The target is a plasmid stabilization protein from the Rhizobium/Agrobacterium group.

Target sequence: MERLPVEYRPEAVDDIEQLFSYILETSFDAVTAARFIDRVFERCEKIGDAPFGGVSRDDLGPGIRSVPFERKAVILYAVRDRTVWITNIFSGRRDYATLLRQTPTDE

Starting minibinder sequence: SRKENLLIWMQILLDLLEEHGQNDYKDKLQALRDEYKETGSASIQKELMDVLVKGNKAFQALPSSQISSRLQVRFQVLARYAIKAFKEMQ

Predicted starting complex, target first:
Amino acid sequence: MERLPVEYRPEAVDDIEQLFSYILETSFDAVTAARFIDRVFERCEKIGDAPFGGVSRDDLGPGIRSVPFERKAVILYAVRDRTVWITNIFSGRRDYATLLRQTPTDE
Amino acid sequence: SRKENLLIWMQILLDLLEEHGQNDYKDKLQALRDEYKETGSASIQKELMDVLVKGNKAFQALPSSQISSRLQVRFQVLARYAIKAFKEMQ
Repeated sequence: MERLPVEYRPEAVDDIEQLFSYILETSFDAVTAARFIDRVFERCEKIGDAPFGGVSRDDLGPGIRSVPFERKAVILYAVRDRTVWITNIFSGRRDYATLLRQTPTDE
Repeated sequence: SRKENLLIWMQILLDLLEEHGQNDYKDKLQALRDEYKETGSASIQKELMDVLVKGNKAFQALPSSQISSRLQVRFQVLARYAIKAFKEMQ
């Protein structure tokens, strides 16, 4: 399998921003927060080297796949038009799985 | 504090800009950060927000031949956080 380019959906950008702010606020260390973000992007880019190596997550949407990141987080993506699209990065918050299924009703 | 967190965020952004050779924008942002650290001025805070908004818009408009998607997204994440923090300080 040839490498595929990696792109980021707006939802993934939002998720990365939330993770970054959490790490910065809990560590109070810019170097720690910057290194964490570098590792997130490095992991996302490596998905391009093996796009179908992730676990199928059709429960979250057609064609959704996942890879683990640093024990506590999960990177969600889909492969479309020979491109890896990073859709979300969840850090132990199950609320985003409900949002991905697009079930907006309160229940 | 919010000011201290914001100064940390800006240093991360400055390091990213230097790493990727965006020296003109980096120098402008660096000067404003240094003045904000010194003074805490509301007028400098507003100028920083304006510079970040314009810079983020400019970087997102660049074609993929001139900037990687990875750099665009990293910049977008850092800039949006800083802009949000400035707005919350108002």

All structures and binding outcomes here are predictions, with no measured affinities behind them.

## Design 1: position 78

Binder leucine 78, which rests on target Phe20 from helix 4, is mutated to phenylalanine. Computed binding goes up, and this becomes the running best. The ring keeps Phe20 and reaches target Ala34 and Ile37, while binder Gln76 loses target Val13 and binder Arg80 loses its salt bridge to target Asp14. An aromatic ring of this size may fit the hydrophobic patch better than leucine's branched shape.

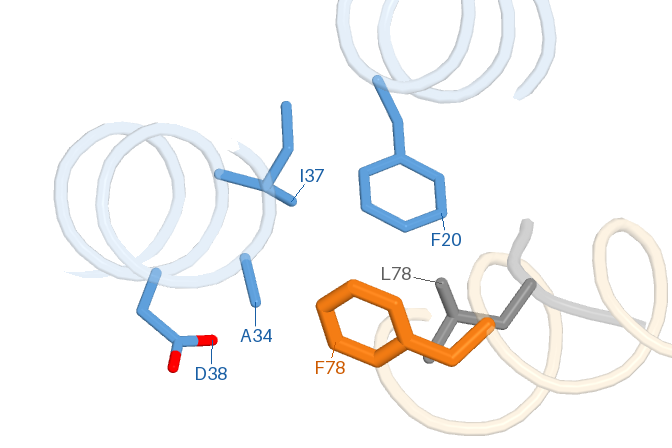
Leucine 78 (gray) to phenylalanine (orange), with target Phe20, Ala34, Ile37 and Asp38 (blue). These views use one predicted model apiece and draw its polar contacts as dashes; the text counts only contacts that most of the models share.

## Design 2: position 69

Serine 69 to lysine replaces a helix 4 residue that hydrogen-bonds to target Glu7. The mutation is predicted to be deleterious and is dropped. Lysine only grazes target Glu7 and Tyr8, suggesting that a complementary charge cannot replace a well-placed hydrogen bond here.

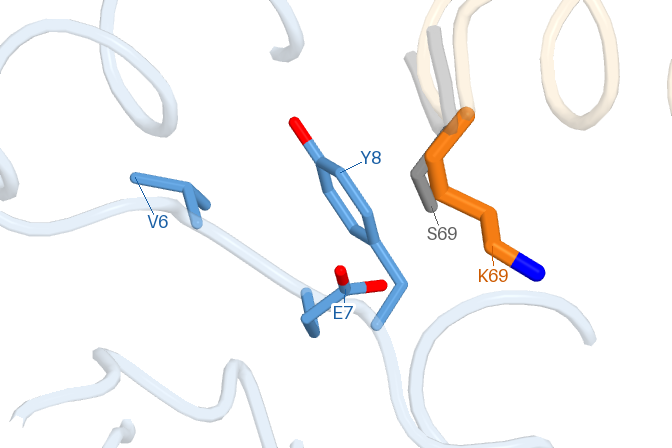
Serine 69 to lysine, with target Val6, Glu7 and Tyr8.

## Design 3: positions 19 and 74

Glutamate 19 to lysine is paired with arginine 74 to lysine. Binder Glu19, in helix 1, has no steady target contact; Arg74, in helix 4, forms a salt bridge with target Asp38 and lies against target Phe41. Computed binding goes up, and both mutations are kept. Lys74 preserves those interactions, Lys19 stays off the target, and binder Asn5 gains a hydrogen bond to the backbone of target Ala30. Neither mutation can be credited alone.

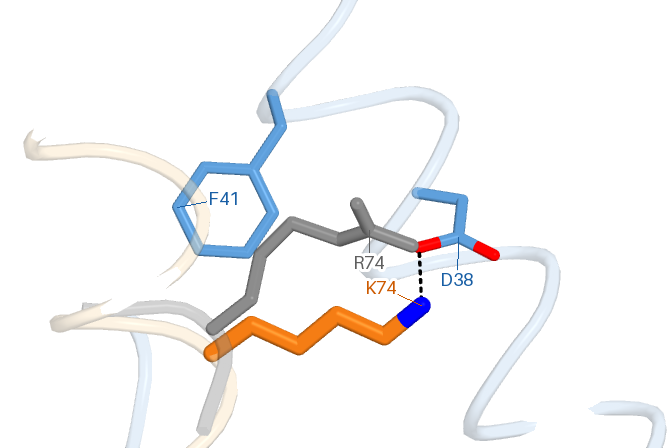
Arginine 74 to lysine, with target Asp38 and Phe41.

## Design 4: positions 77 and 78

Helix 4 takes two mutations, valine 77 to serine and phenylalanine 78 to leucine. The valine touches target Glu17 and Phe20, the phenylalanine target Phe20 and Ala34. Computed binding goes down sharply, so the running best stands. Ser77 merely brushes target Ile16, Glu17 and Phe20, and Leu78 retains only Phe20. Lost hydrophobic packing is a likely cause, though each mutation's share is unknown.

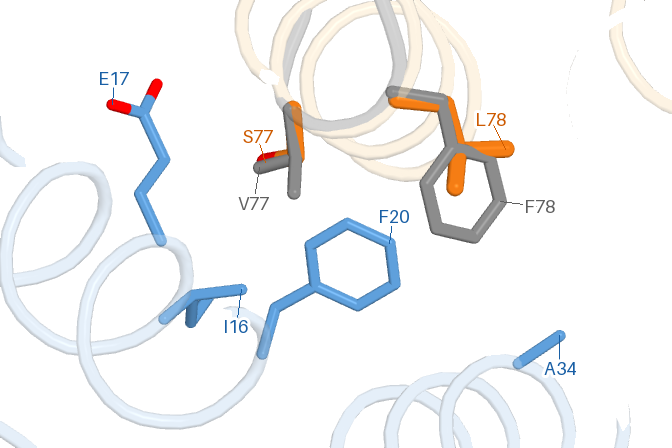
Valine 77 to serine and phenylalanine 78 to leucine, with target Ile16, Glu17, Phe20 and Ala34.

## Design 5: position 9

In helix 1, tryptophan 9 to isoleucine removes a large ring that contacts target Phe20, Leu24 and Ala30. This is predicted to be strongly beneficial and gives a new running best. Ile9 touches only Phe20, but binder Asn5 now meets target Leu24 and binder Ile8 meets target Val31. The smaller side chain may let the helix settle more snugly.

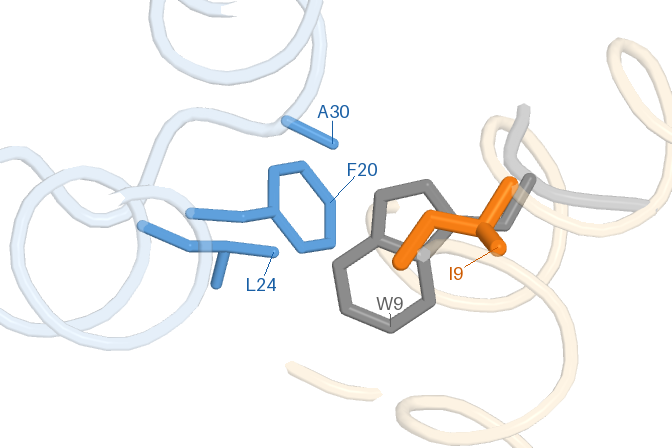
Tryptophan 9 to isoleucine, with target Phe20, Leu24 and Ala30.

## Design 6: position 78

Phenylalanine 78 to alanine removes the binder ring lying on target Phe20 and Ala34. The predicted effect is neutral, and Phe78 stays. Alanine makes no lasting contact, while binder Ile9 picks up target Ala30. That might compensate, but the contacts do not fully explain why a ring preferred over leucine is dispensable here.

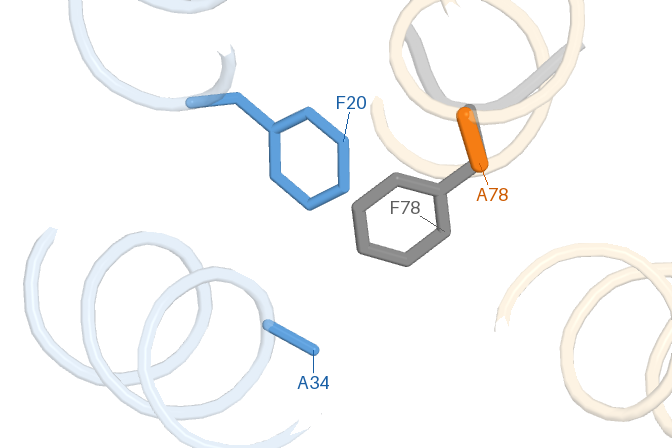
Phenylalanine 78 to alanine, with target Phe20 and Ala34.

## Design 7: position 81

Tyrosine 81 to asparagine alters a helix 4 residue covering target Phe20, Ser21 and Leu24. Computed binding holds about level, and the tyrosine is retained. Asparagine keeps Phe20 and hydrogen-bonds to Ser21, perhaps offsetting the lost packing.

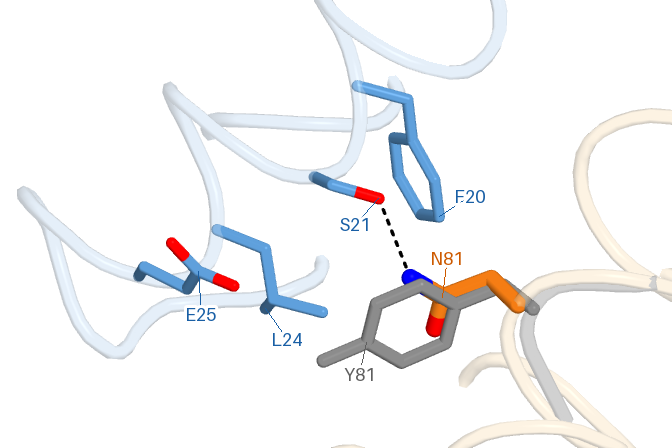
Tyrosine 81 to asparagine, with target Phe20, Ser21, Leu24 and Glu25.

## Design 8: positions 1 and 5

This design combines serine 1 to phenylalanine with asparagine 5 to isoleucine. The binder's terminal serine has no stable contact. Asn5, in helix 1, sits against target Leu24, Asp29 and Ala30 and hydrogen-bonds to the target backbone at Phe28 and Ala30. The pair is predicted to be deleterious and is discarded.

Phe1 finds no partner, Ile5 touches target Leu24 and Phe28, and binder Ile8 loses target Val31. Isoleucine's side chain cannot form hydrogen bonds, which plausibly explains the decline, although that mutation is not tested alone.

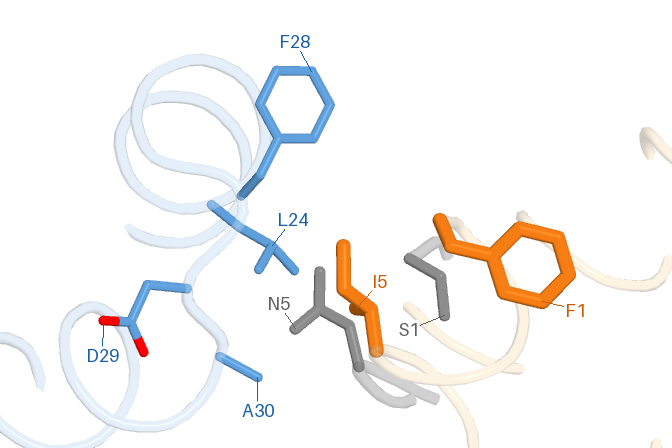
Asparagine 5 to isoleucine and serine 1 to phenylalanine, with target Leu24, Phe28, Asp29 and Ala30.

## Design 9: position 8

Isoleucine 8 to valine shortens a helix 1 side chain resting on target Ala30 and Val31. With computed binding essentially unchanged, Ile8 remains. Valine reaches the same residues, so the extra carbon seems unnecessary.

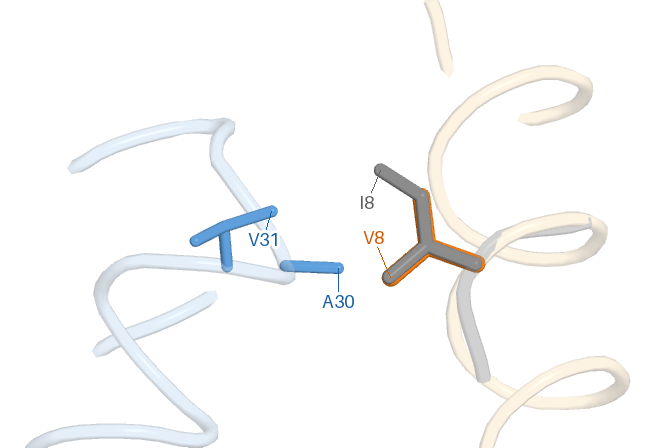
Isoleucine 8 to valine, with target Ala30 and Val31.

## Design 10: position 78

Phenylalanine 78 to tryptophan enlarges the binder ring facing target Phe20 and Ala34. Computed binding goes down, and the running best keeps phenylalanine. Tryptophan holds those partners and adds target Ile37, so lost contacts are not the explanation. Its bulk may be more than the site comfortably accepts.

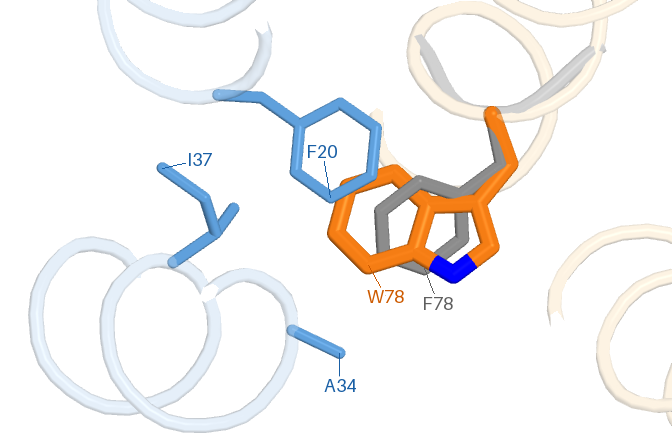
Phenylalanine 78 to tryptophan, with target Phe20, Ala34 and Ile37.

## Design 11: position 2

Arginine 2 to lysine changes a helix 1 residue with no persistent target contact. It is predicted to be neutral and is not adopted. Lysine also lacks a partner and carries the same charge, so the target probably sees little difference.

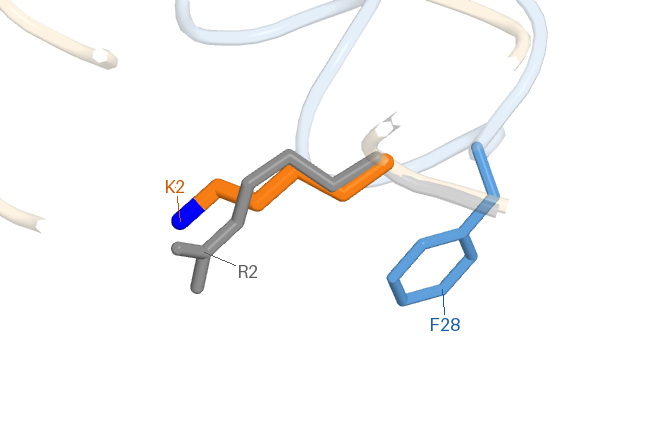
Arginine 2 to lysine, with target Phe28.

## Design 12: position 12

Isoleucine 12 to threonine adds polarity where helix 1 just skims target Ala34. Computed binding scarcely moves, leaving Ile12 in place. Threonine has no steady contact, suggesting that the original light touch contributes little.

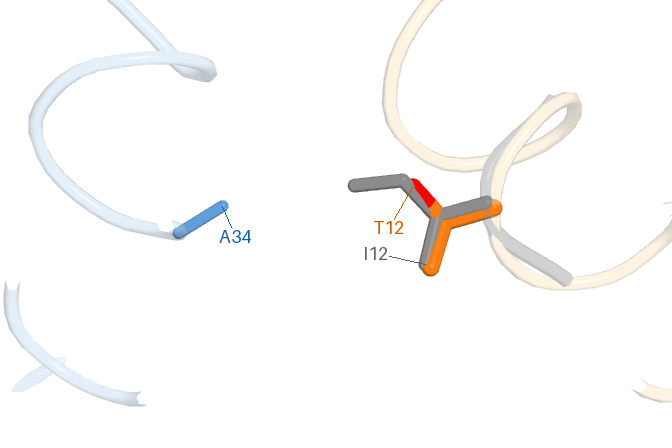
Isoleucine 12 to threonine, with target Ala34.

## Design 13: position 70

In helix 4, arginine 70 to lysine replaces a side chain lying along target Phe41 and Glu45. The prediction is neutral, so Arg70 stays. Lysine meets the same residues; apparently either long, positive side chain serves.

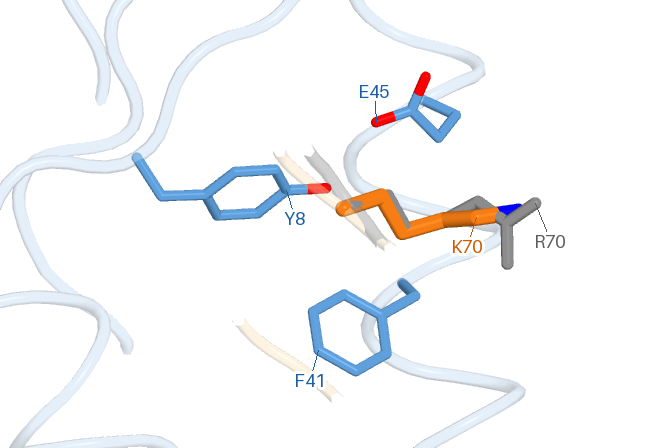
Arginine 70 to lysine, with target Tyr8, Phe41 and Glu45.

## Design 14: position 1

Serine 1 to asparagine alters the binder's first residue, which has no regular target partner. Computed binding is about the same, and serine is retained. Asparagine is equally unengaged, consistent with a position outside the interface.

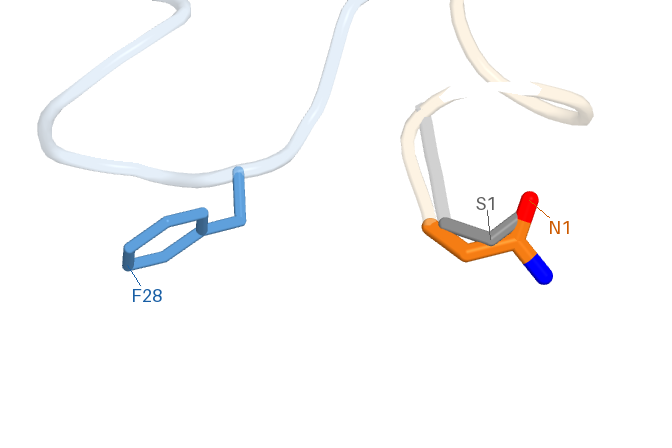
Serine 1 to asparagine, with target Phe28.

## Design 15: position 73

Valine 73 to alanine trims a helix 4 residue set among target Tyr8, Val13 and Phe41. The mutation is predicted to be neutral and is not carried forward. Alanine loses Val13, but binder Ser69, Arg70 and Gln76 gain packing against target Glu7, Tyr8 and Val13, respectively, which may compensate.

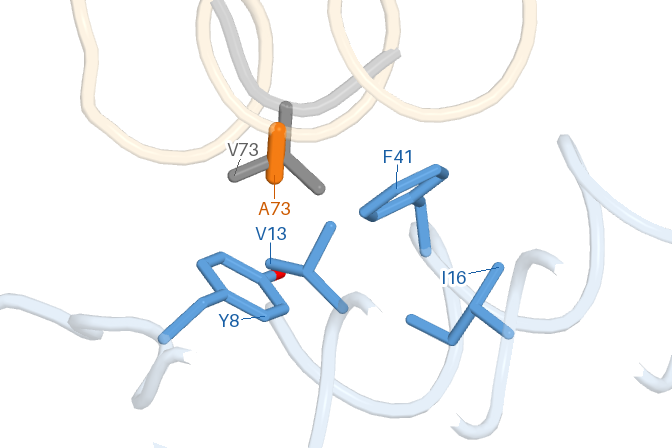
Valine 73 to alanine, with target Tyr8, Val13, Ile16 and Phe41.

## Design 16: position 81

Tyrosine 81 to valine removes the binder ring over target Phe20, Ser21 and Leu24. Little changes in computed binding, and the running best stands. Valine touches only Phe20, while binder Phe78 gains target Ile37. Tyrosine, asparagine and valine all reach Phe20, which may be enough here.

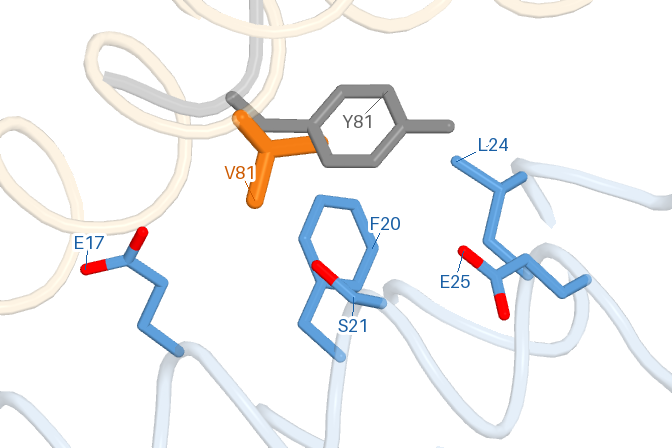
Tyrosine 81 to valine, with target Glu17, Phe20, Ser21, Leu24 and Glu25.

## Design 17: position 85

Alanine 85 to tyrosine enlarges a helix 4 residue that has no steady target contact. The change is predicted to be neutral and is left out. Even tyrosine finds no lasting partner, so the position probably lies beyond the interface.

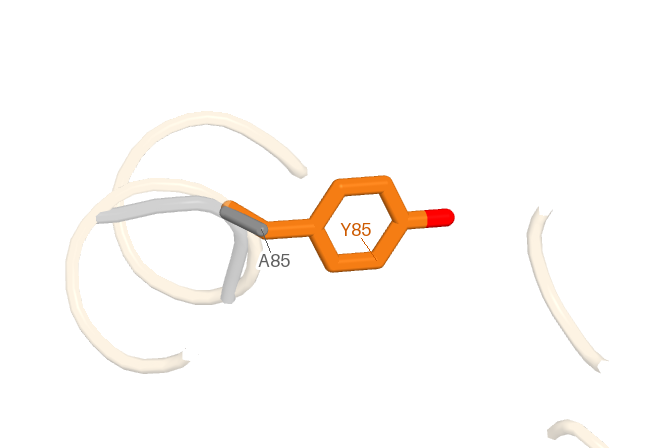
Alanine 85 to tyrosine, with no target residue near enough to draw.

## The overall best and what the target wants

Design 5 is the overall best, with far better predicted binding than the start. It carries tryptophan 9 to isoleucine, glutamate 19 to lysine, arginine 74 to lysine and leucine 78 to phenylalanine.

Its sequence: SRKENLLIIMQILLDLLEKHGQNDYKDKLQALRDEYKETGSASIQKELMDVLVKGNKAFQALPSSQISSRLQVKFQVFARYAIKAFKEMQ

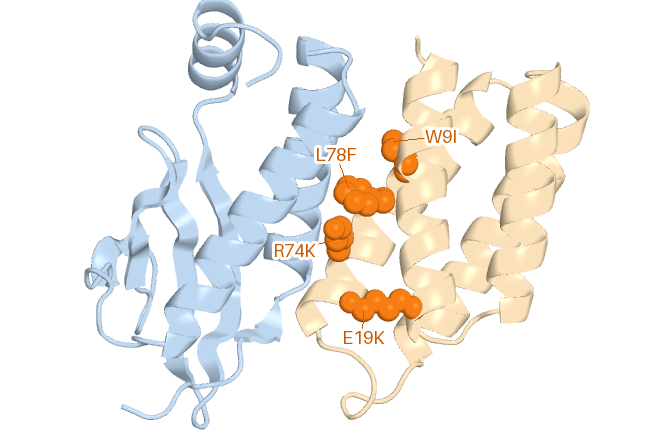
The final complex, with the target pale blue, the binder pale orange and side chains that differ from the start as orange spheres.

The predictions favor moderately sized hydrophobic side chains around target Phe20, supplied by binder Ile9 in helix 1 and Val77 and Phe78 in helix 4. At binder position 78, phenylalanine outranks leucine and tryptophan, although alanine matches it once Ile9 is present. Binder positions 8, 73 and 81 extend the packing and each tolerates a smaller residue.

Around this core, the favored designs keep short hydrogen-bonding residues: binder Asn5 for the backbone of target Phe28 and Ala30, and binder Ser69 for target Glu7. Long, positive side chains at binder positions 70, 74 and 80 face target Glu45, Asp38 and Glu17, respectively.

The predictions disfavor tryptophan at binder position 9 or 78 and lysine at 69, as well as Ser77 paired with Leu78 and Ile5 paired with Phe1. Single mutations at binder positions 1, 2, 12 and 85, which have little or no target contact, bring no computed gain.